# Side-chain swaps in a minibinder for a bacterial protein

The target is a bacterial transthyretin/hydroxyisourate hydrolase domain-containing protein.

Target sequence: MATISSHVLDAFHGCSASGIRVLCHRLSEDQKSEQVFEVKANEEGRIVEEIDFTSSGENTFELVFFSDEYFREKLGESYAGRQIVPEVVIRLVLPDPEIRYHVPVIIGPHSNTFWWSE

Starting binder: DREETIRDWEVAYAVDIGEFERGFRAFRRALARGRISEAGARRALAYLANKLPVIRRVARRLERLRQ

The two are predicted to dock like this:
Amino acid sequence: MATISSHVLDAFHGCSASGIRVLCHRLSEDQKSEQVFEVKANEEGRIVEEIDFTSSGENTFELVFFSDEYFREKLGESYAGRQIVPEVVIRLVLPDPEIRYHVPVIIGPHSNTFWWSE
Amino acid sequence: DREETIRDWEVAYAVDIGEFERGFRAFRRALARGRISEAGARRALAYLANKLPVIRRVARRLERLRQ
């Protein structure tokens, strides 16, 4: 069992992205996707989920952060400008099924930054 | 967990500082070159003005986390 954790930080407001929806897919060799989890980050902007690799060892995952949904809810009428980022998608190839992958993400309405650690 | 949280906010702070510094540098460069319109100057100043409160909020959060 591997663990995916994240900490989503709202760089526009300088706070945690409380309640942002996060979806994880596992991709097969034919690029079909299978949903692994869908959760809302907690009050601190955190998720922690255990994930299974397939018996064939498929290890390509996508984390989808629904940042536009989050900012529309938080900003309402203040949310202006042309939006071309409906979500942030991070594709990960996870080599080890037995460790923790911590993937923090800093989101703004028009930009983002991510990194990983064990 | 706490150490990780502090580290995550430290990265967020560094990112915010970097963005501010890049914006300020770009503004100064445009001024030095005489290549800034009134609209451009207003946008640059709005960017800088909006960034400082966010940086302060992140700094305060880090102070609380480190206590």

Every structure and outcome here is computed, not measured in an experiment.

## Glu4→Gln

Binder Glu4 forms salt bridges with target Arg46 and Arg100 and rests against target His102. Can glutamine take its place?

Prediction: The calculation disfavors this candidate and cannot place it reliably. Losing the negative charge beside the arginines is a likely cause.

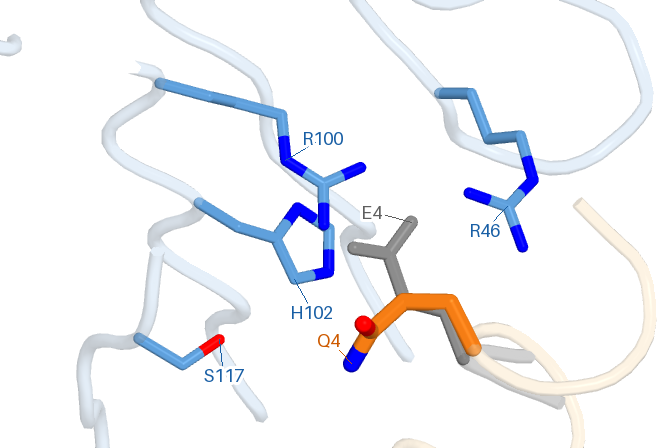
Glu4→Gln, with the old side chain gray, the new one orange, and target residues including Arg46, Arg100 and His102 blue. Each close-up shows one of several predicted models, with close polar atoms joined by dashes; the discussion ignores those that don't recur across predictions.

## Glu4→Arg, Ala12→Val, Val58→Lys, Arg61→Leu

Binder Ala12 touches target Ile106, while Val58 meets target Gly14 and Arg61 grazes it. What if they change along with arginine-paired Glu4?

Prediction: The candidate comes out behind, its placement uncertain. Arg4 may repel the target arginines, though no swap is isolated.

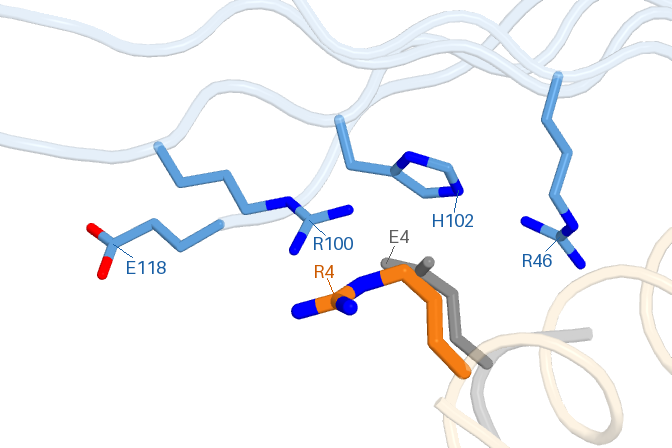
Glu4→Arg near target Arg46, Arg100 and His102.

## Glu4→Thr, Trp9→Met, Val11→Trp, Glu19→Leu

Binder Trp9 covers target His7, Leu9 and Gly14 through Ser16, Val11 meets target Trp115, and Glu19 lacks a regular partner. How does replacing them and Glu4 fare?

Prediction: It is disfavored, with no dependable arrangement. Losing both the acid and Trp9's broad ring may contribute.

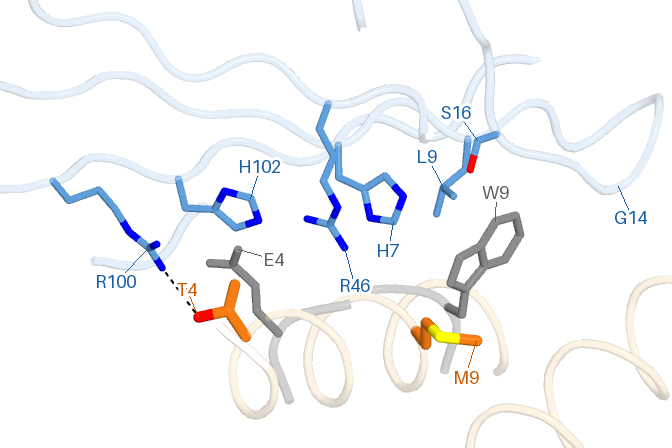
Glu4→Thr and Trp9→Met near target His7, Leu9, Arg46 and Arg100.

## Glu4→Asn, Val15→Ile, Val54→Asn, Val58→Met

Binder Val15, Val54 and Val58 touch target Ile106, Phe12 and Gly14, respectively. What follows from swapping them while neutralizing Glu4?

Prediction: This candidate falls behind. Its contacts are unresolved, but the missing charge is again a suspect.

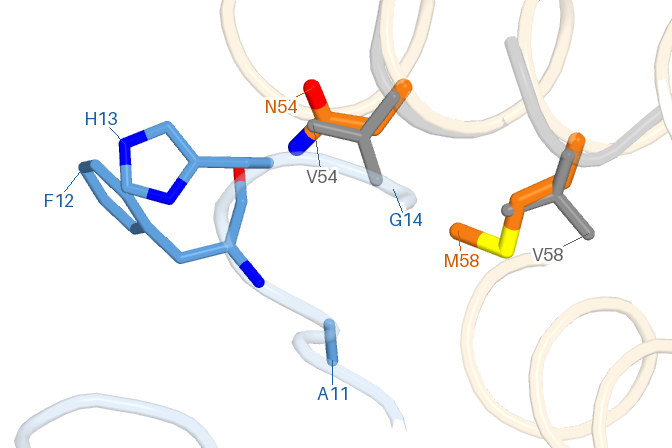
Val54→Asn and Val58→Met, overlaid on the earlier pose, near target Phe12 and Gly14.

## Glu4→Tyr

Can an aromatic ring replace binder Glu4 beside the target arginines?

Prediction: Tyrosine is disfavored and leaves the docking uncertain. Like glutamine, it cannot form salt bridges, which probably matters here.

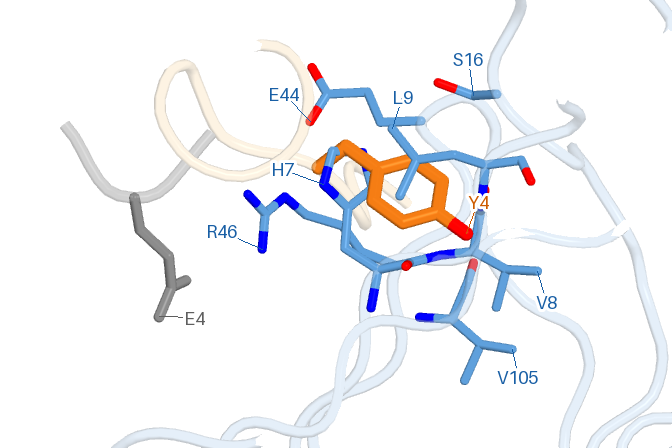
Glu4→Tyr, overlaid on the earlier pose, near target His7, Leu9 and Arg46.

## Ala12→Phe

Binder Ala12 offers only a methyl group to target Ile106. What does phenylalanine do there?

Prediction: It comes out far ahead, and this candidate replaces the start as the working design. The ring keeps target Ile106 and reaches target Leu9, Asp10, Ala11 and Gly14, although binder Trp9 gives up that glycine. The gain probably comes from burying surface that alanine cannot reach.

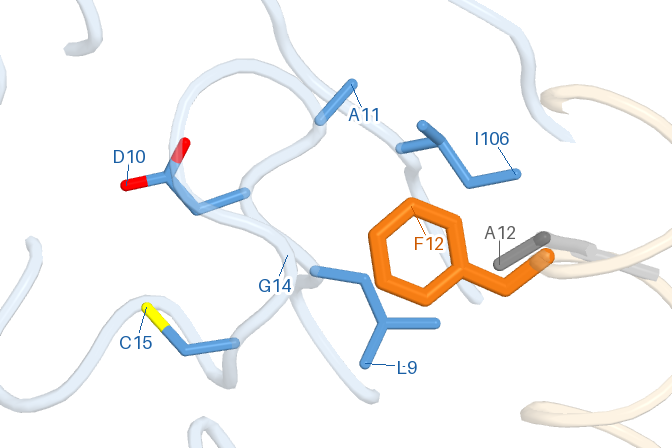
Ala12→Phe near target Leu9, Asp10, Ala11, Gly14 and Ile106.

## Glu4→Leu, Phe12→Ile, Arg57→Leu, Arg61→Asn

Binder Arg57 hydrogen-bonds to the target His13 backbone, and Arg61 brushes target Glu44. What if both change, together with Glu4 and the newly placed ring?

Prediction: The calculation strongly disfavors this combination and finds no trustworthy fit. Removing salt bridges, a hydrogen bond and aromatic packing could each contribute.

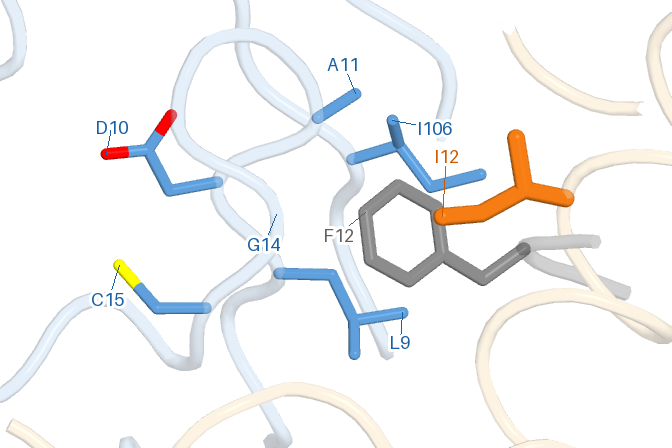
Binder Phe12→Ile near target Leu9, Ala11 and Ile106.

## Glu4→Asp, Ala30→Ser, Gly40→Ser, Val54→Ile

Binder Ala30 and Gly40 make no lasting target contact, and Val54 now skims target Ala11 through Gly14. Can they change while Glu4 shortens?

Prediction: The candidate lands far behind, without a reliable placement. Aspartate keeps the charge but may lack the reach, though the other swaps could be responsible.

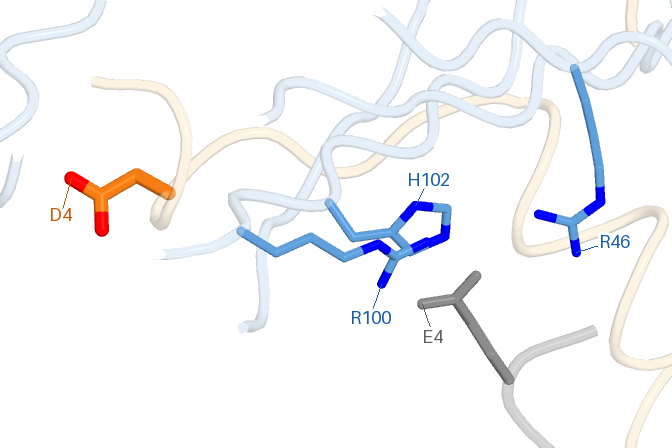
Glu4→Asp, overlaid on the earlier pose, near target Arg46, Arg100 and His102.

## Val54→Ala

Binder Val54 sits lightly against the target loop around His13. What does trimming it alone do?

Prediction: Alanine is strongly disfavored, and the docking becomes uncertain. Valine's faint contacts do not explain so large an effect.

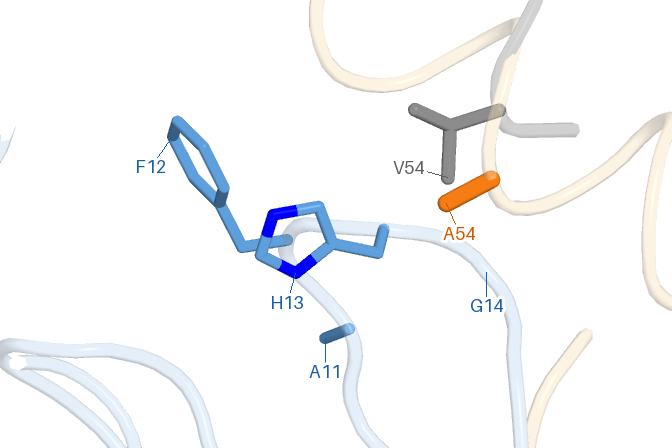
Val54→Ala, overlaid on the earlier pose, near target Ala11 through Gly14.

## Glu4→Gln, Asp8→Gly, Val15→Tyr, Lys51→Phe

Binder Asp8 hydrogen-bonds to target His7 and His102, pairs with target Arg46, and contacts target Pro104 and Trp115. Val15 meets target Ile106, and Lys51 grazes target Ala11. What if these and Glu4 are replaced?

Prediction: The result is far behind, with unresolved contacts. Removing both acids probably dismantles the polar network, and glycine may loosen the helix.

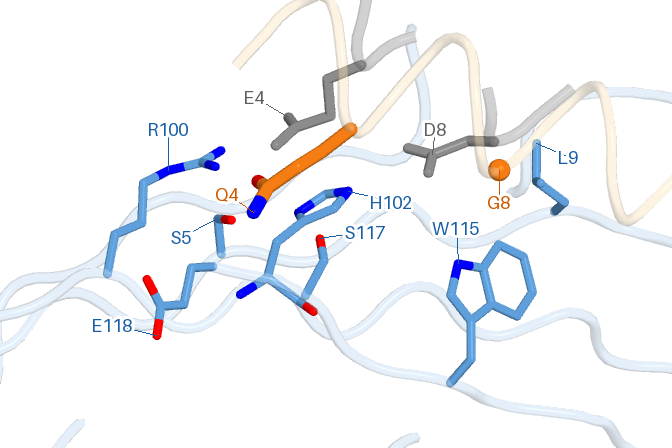
Asp8→Gly and Glu4→Gln, overlaid on the earlier pose, near target Arg100, His102 and Trp115.

## Asp8→Glu, Asp16→Leu, Glu19→His, Val54→Ala

Binder Asp8 links target His7, His102 and Arg46, Asp16 and Val54 skim target Ala11, and Glu19 has no consistent partner. How do these swaps fare together?

Prediction: They are strongly favored, and all enter the working design. Glu8 keeps aspartate's partners, Leu16 settles against target Ala11, His19 brushes target Ser111, and Ala54 meets target His13. Glu4 loses its bridge to target Arg46.

Leucine plausibly suits the target's nonpolar alanine better than an acid does, but no swap is isolated. Val54→Ala, strongly disfavored alone, appears to depend on context.

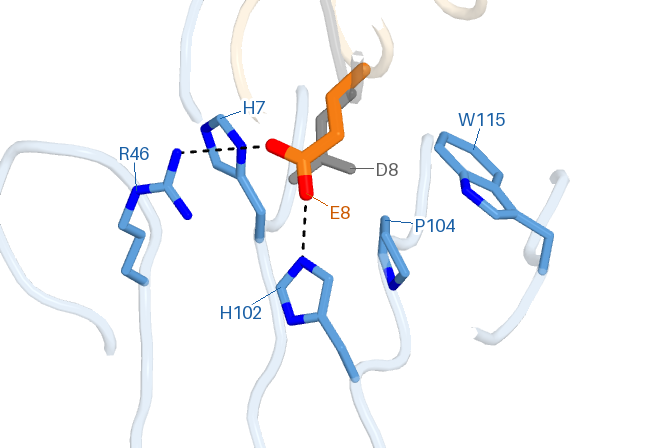
Asp8→Glu near target His7, Arg46, His102 and Trp115.

## Arg56→Ala

Binder Arg56 has no persistent contact with the target. Does shortening it matter?

Prediction: The candidate comes out about level and is not kept. Binder Phe12 gains target Cys15, but Ala56 also finds no partner, which likely explains the indifference.

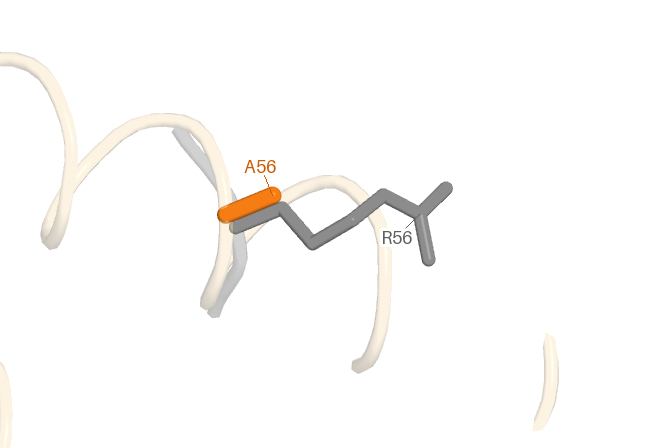
Arg56→Ala, with no target residue close enough to draw.

## Glu8→Asp, Trp9→Tyr, Ala54→Ile, Val58→Ala

Binder Glu8 holds the polar network, Trp9 covers target His7, Leu9 and Cys15, and Ala54 and Val58 meet target His13 and Gly14, respectively. What if all change?

Prediction: The calculation has no clear preference, so the working design stays. Asp8 keeps the hydrogen bonds without the salt bridge, and Tyr9 retains target His7 and Leu9. Ala58 loses contact, and binder Arg61 loses a bridge to target Glu44. Ile54 spans target His13 and Gly14, perhaps compensating.

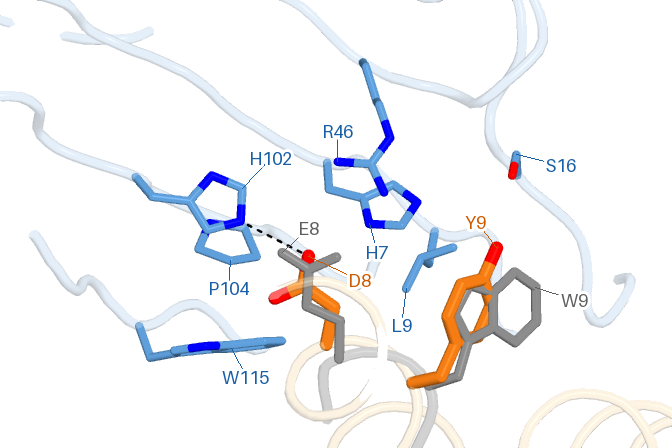
Glu8→Asp and Trp9→Tyr near target His7, Leu9 and His102.

## Val58→Leu

Binder Val58 lies against target Gly14. How does a longer branched side chain fare?

Prediction: Leucine comes out far behind. It still meets target Gly14, binder Phe12 gains target Cys15, and Lys51 hydrogen-bonds to the target Ala11 backbone, but Ala54 loses target His13. The extra bulk may shift the second helix.

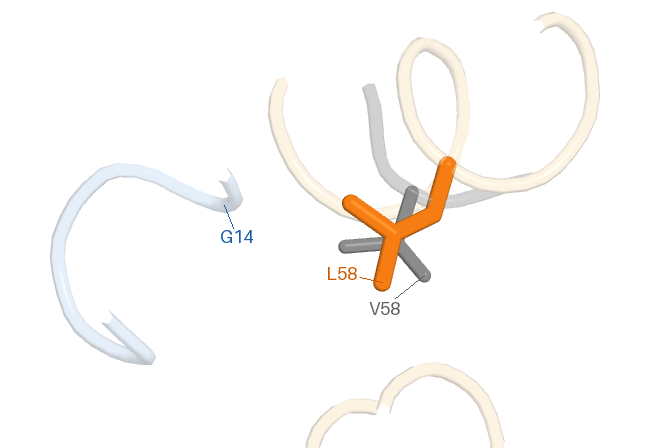
Val58→Leu beside target Gly14.

## Glu8→Val, Phe12→Met, Val15→Phe, Ala54→His

Binder Glu8 bonds to target His7, His102 and Arg46, binder Phe12 and Val15 share target Ile106, and Ala54 touches target His13. What does exchanging them do?

Prediction: The candidate is strongly disfavored. Met12 keeps the ring's partners, Phe15 adds target Ala11 and Ser111 through Thr113, and His54 hydrogen-bonds to the target His13 backbone. However, Val8 makes no polar bonds, Trp9 loses target His7, and Glu4 and Arg61 lose their salt bridges, though Glu4 gains a hydrogen bond to target His102. Added packing seemingly cannot replace the lost polar pairings.

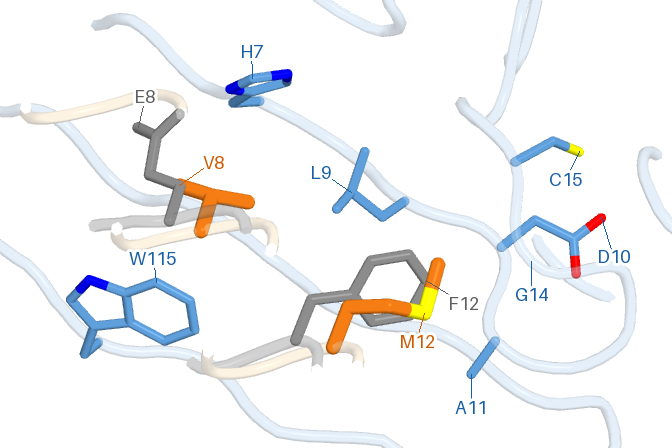
Binder Phe12→Met and Glu8→Val near target His7, Leu9 and Trp115.

## Glu8→Asp, Trp9→Tyr, His19→Gln, Ala54→Val

Binder Glu8 and Trp9 share target His7, His19 grazes target Ser111, and Ala54 meets target His13. What comes of these swaps?

Prediction: They roughly tie with the working design and are not adopted. Asp8, Gln19 and Val54 keep their predecessors' partners, while Tyr9 trades target Cys15 for a hydrogen bond to target Ser16. Glu4 regains target Arg46 as Arg61 loses target Glu44. Of the swaps adopted together, only Leu16 remains here, hinting that it matters to their gain.

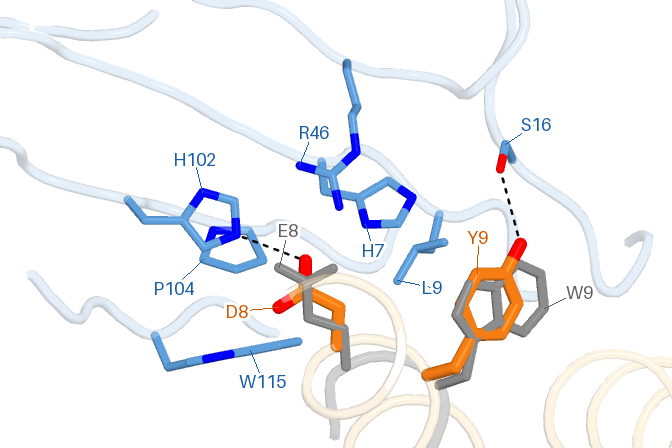
Glu8→Asp and Trp9→Tyr near target His7, Ser16 and Arg46.

## What does this target want from a binder?

The best design, predicted to be far ahead of the start, carries Asp8→Glu, Ala12→Phe, Asp16→Leu, Glu19→His and Val54→Ala.

Final binder: DREETIREWEVFYAVLIGHFERGFRAFRRALARGRISEAGARRALAYLANKLPAIRRVARRLERLRQ

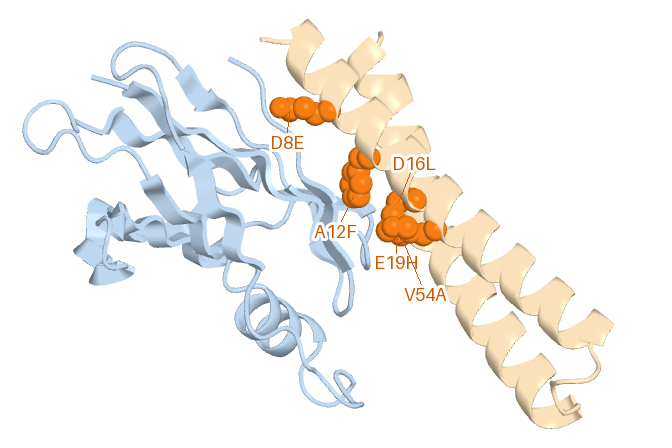
The final complex, with the target pale blue, the binder pale orange and changed side chains as orange spheres.

On the binder's first helix, the predictions favor glutamate at position 4, facing the target arginines, and either acid at 8, facing target His7 and His102. Beside these they favor nonpolar packing, most clearly phenylalanine at 12 against target Leu9 and Ile106, and probably leucine at 16. Position 9 accepts tryptophan or, in combination, tyrosine, while valines remain at 11 and 15.

On the second helix, the favored design keeps Arg57 bonded to the target His13 backbone and a compact residue at 58, while the choice at 54 depends on context. The calculations argue against leucine at 58, removing either acid, and assuming that extra contacts mean stronger predicted binding.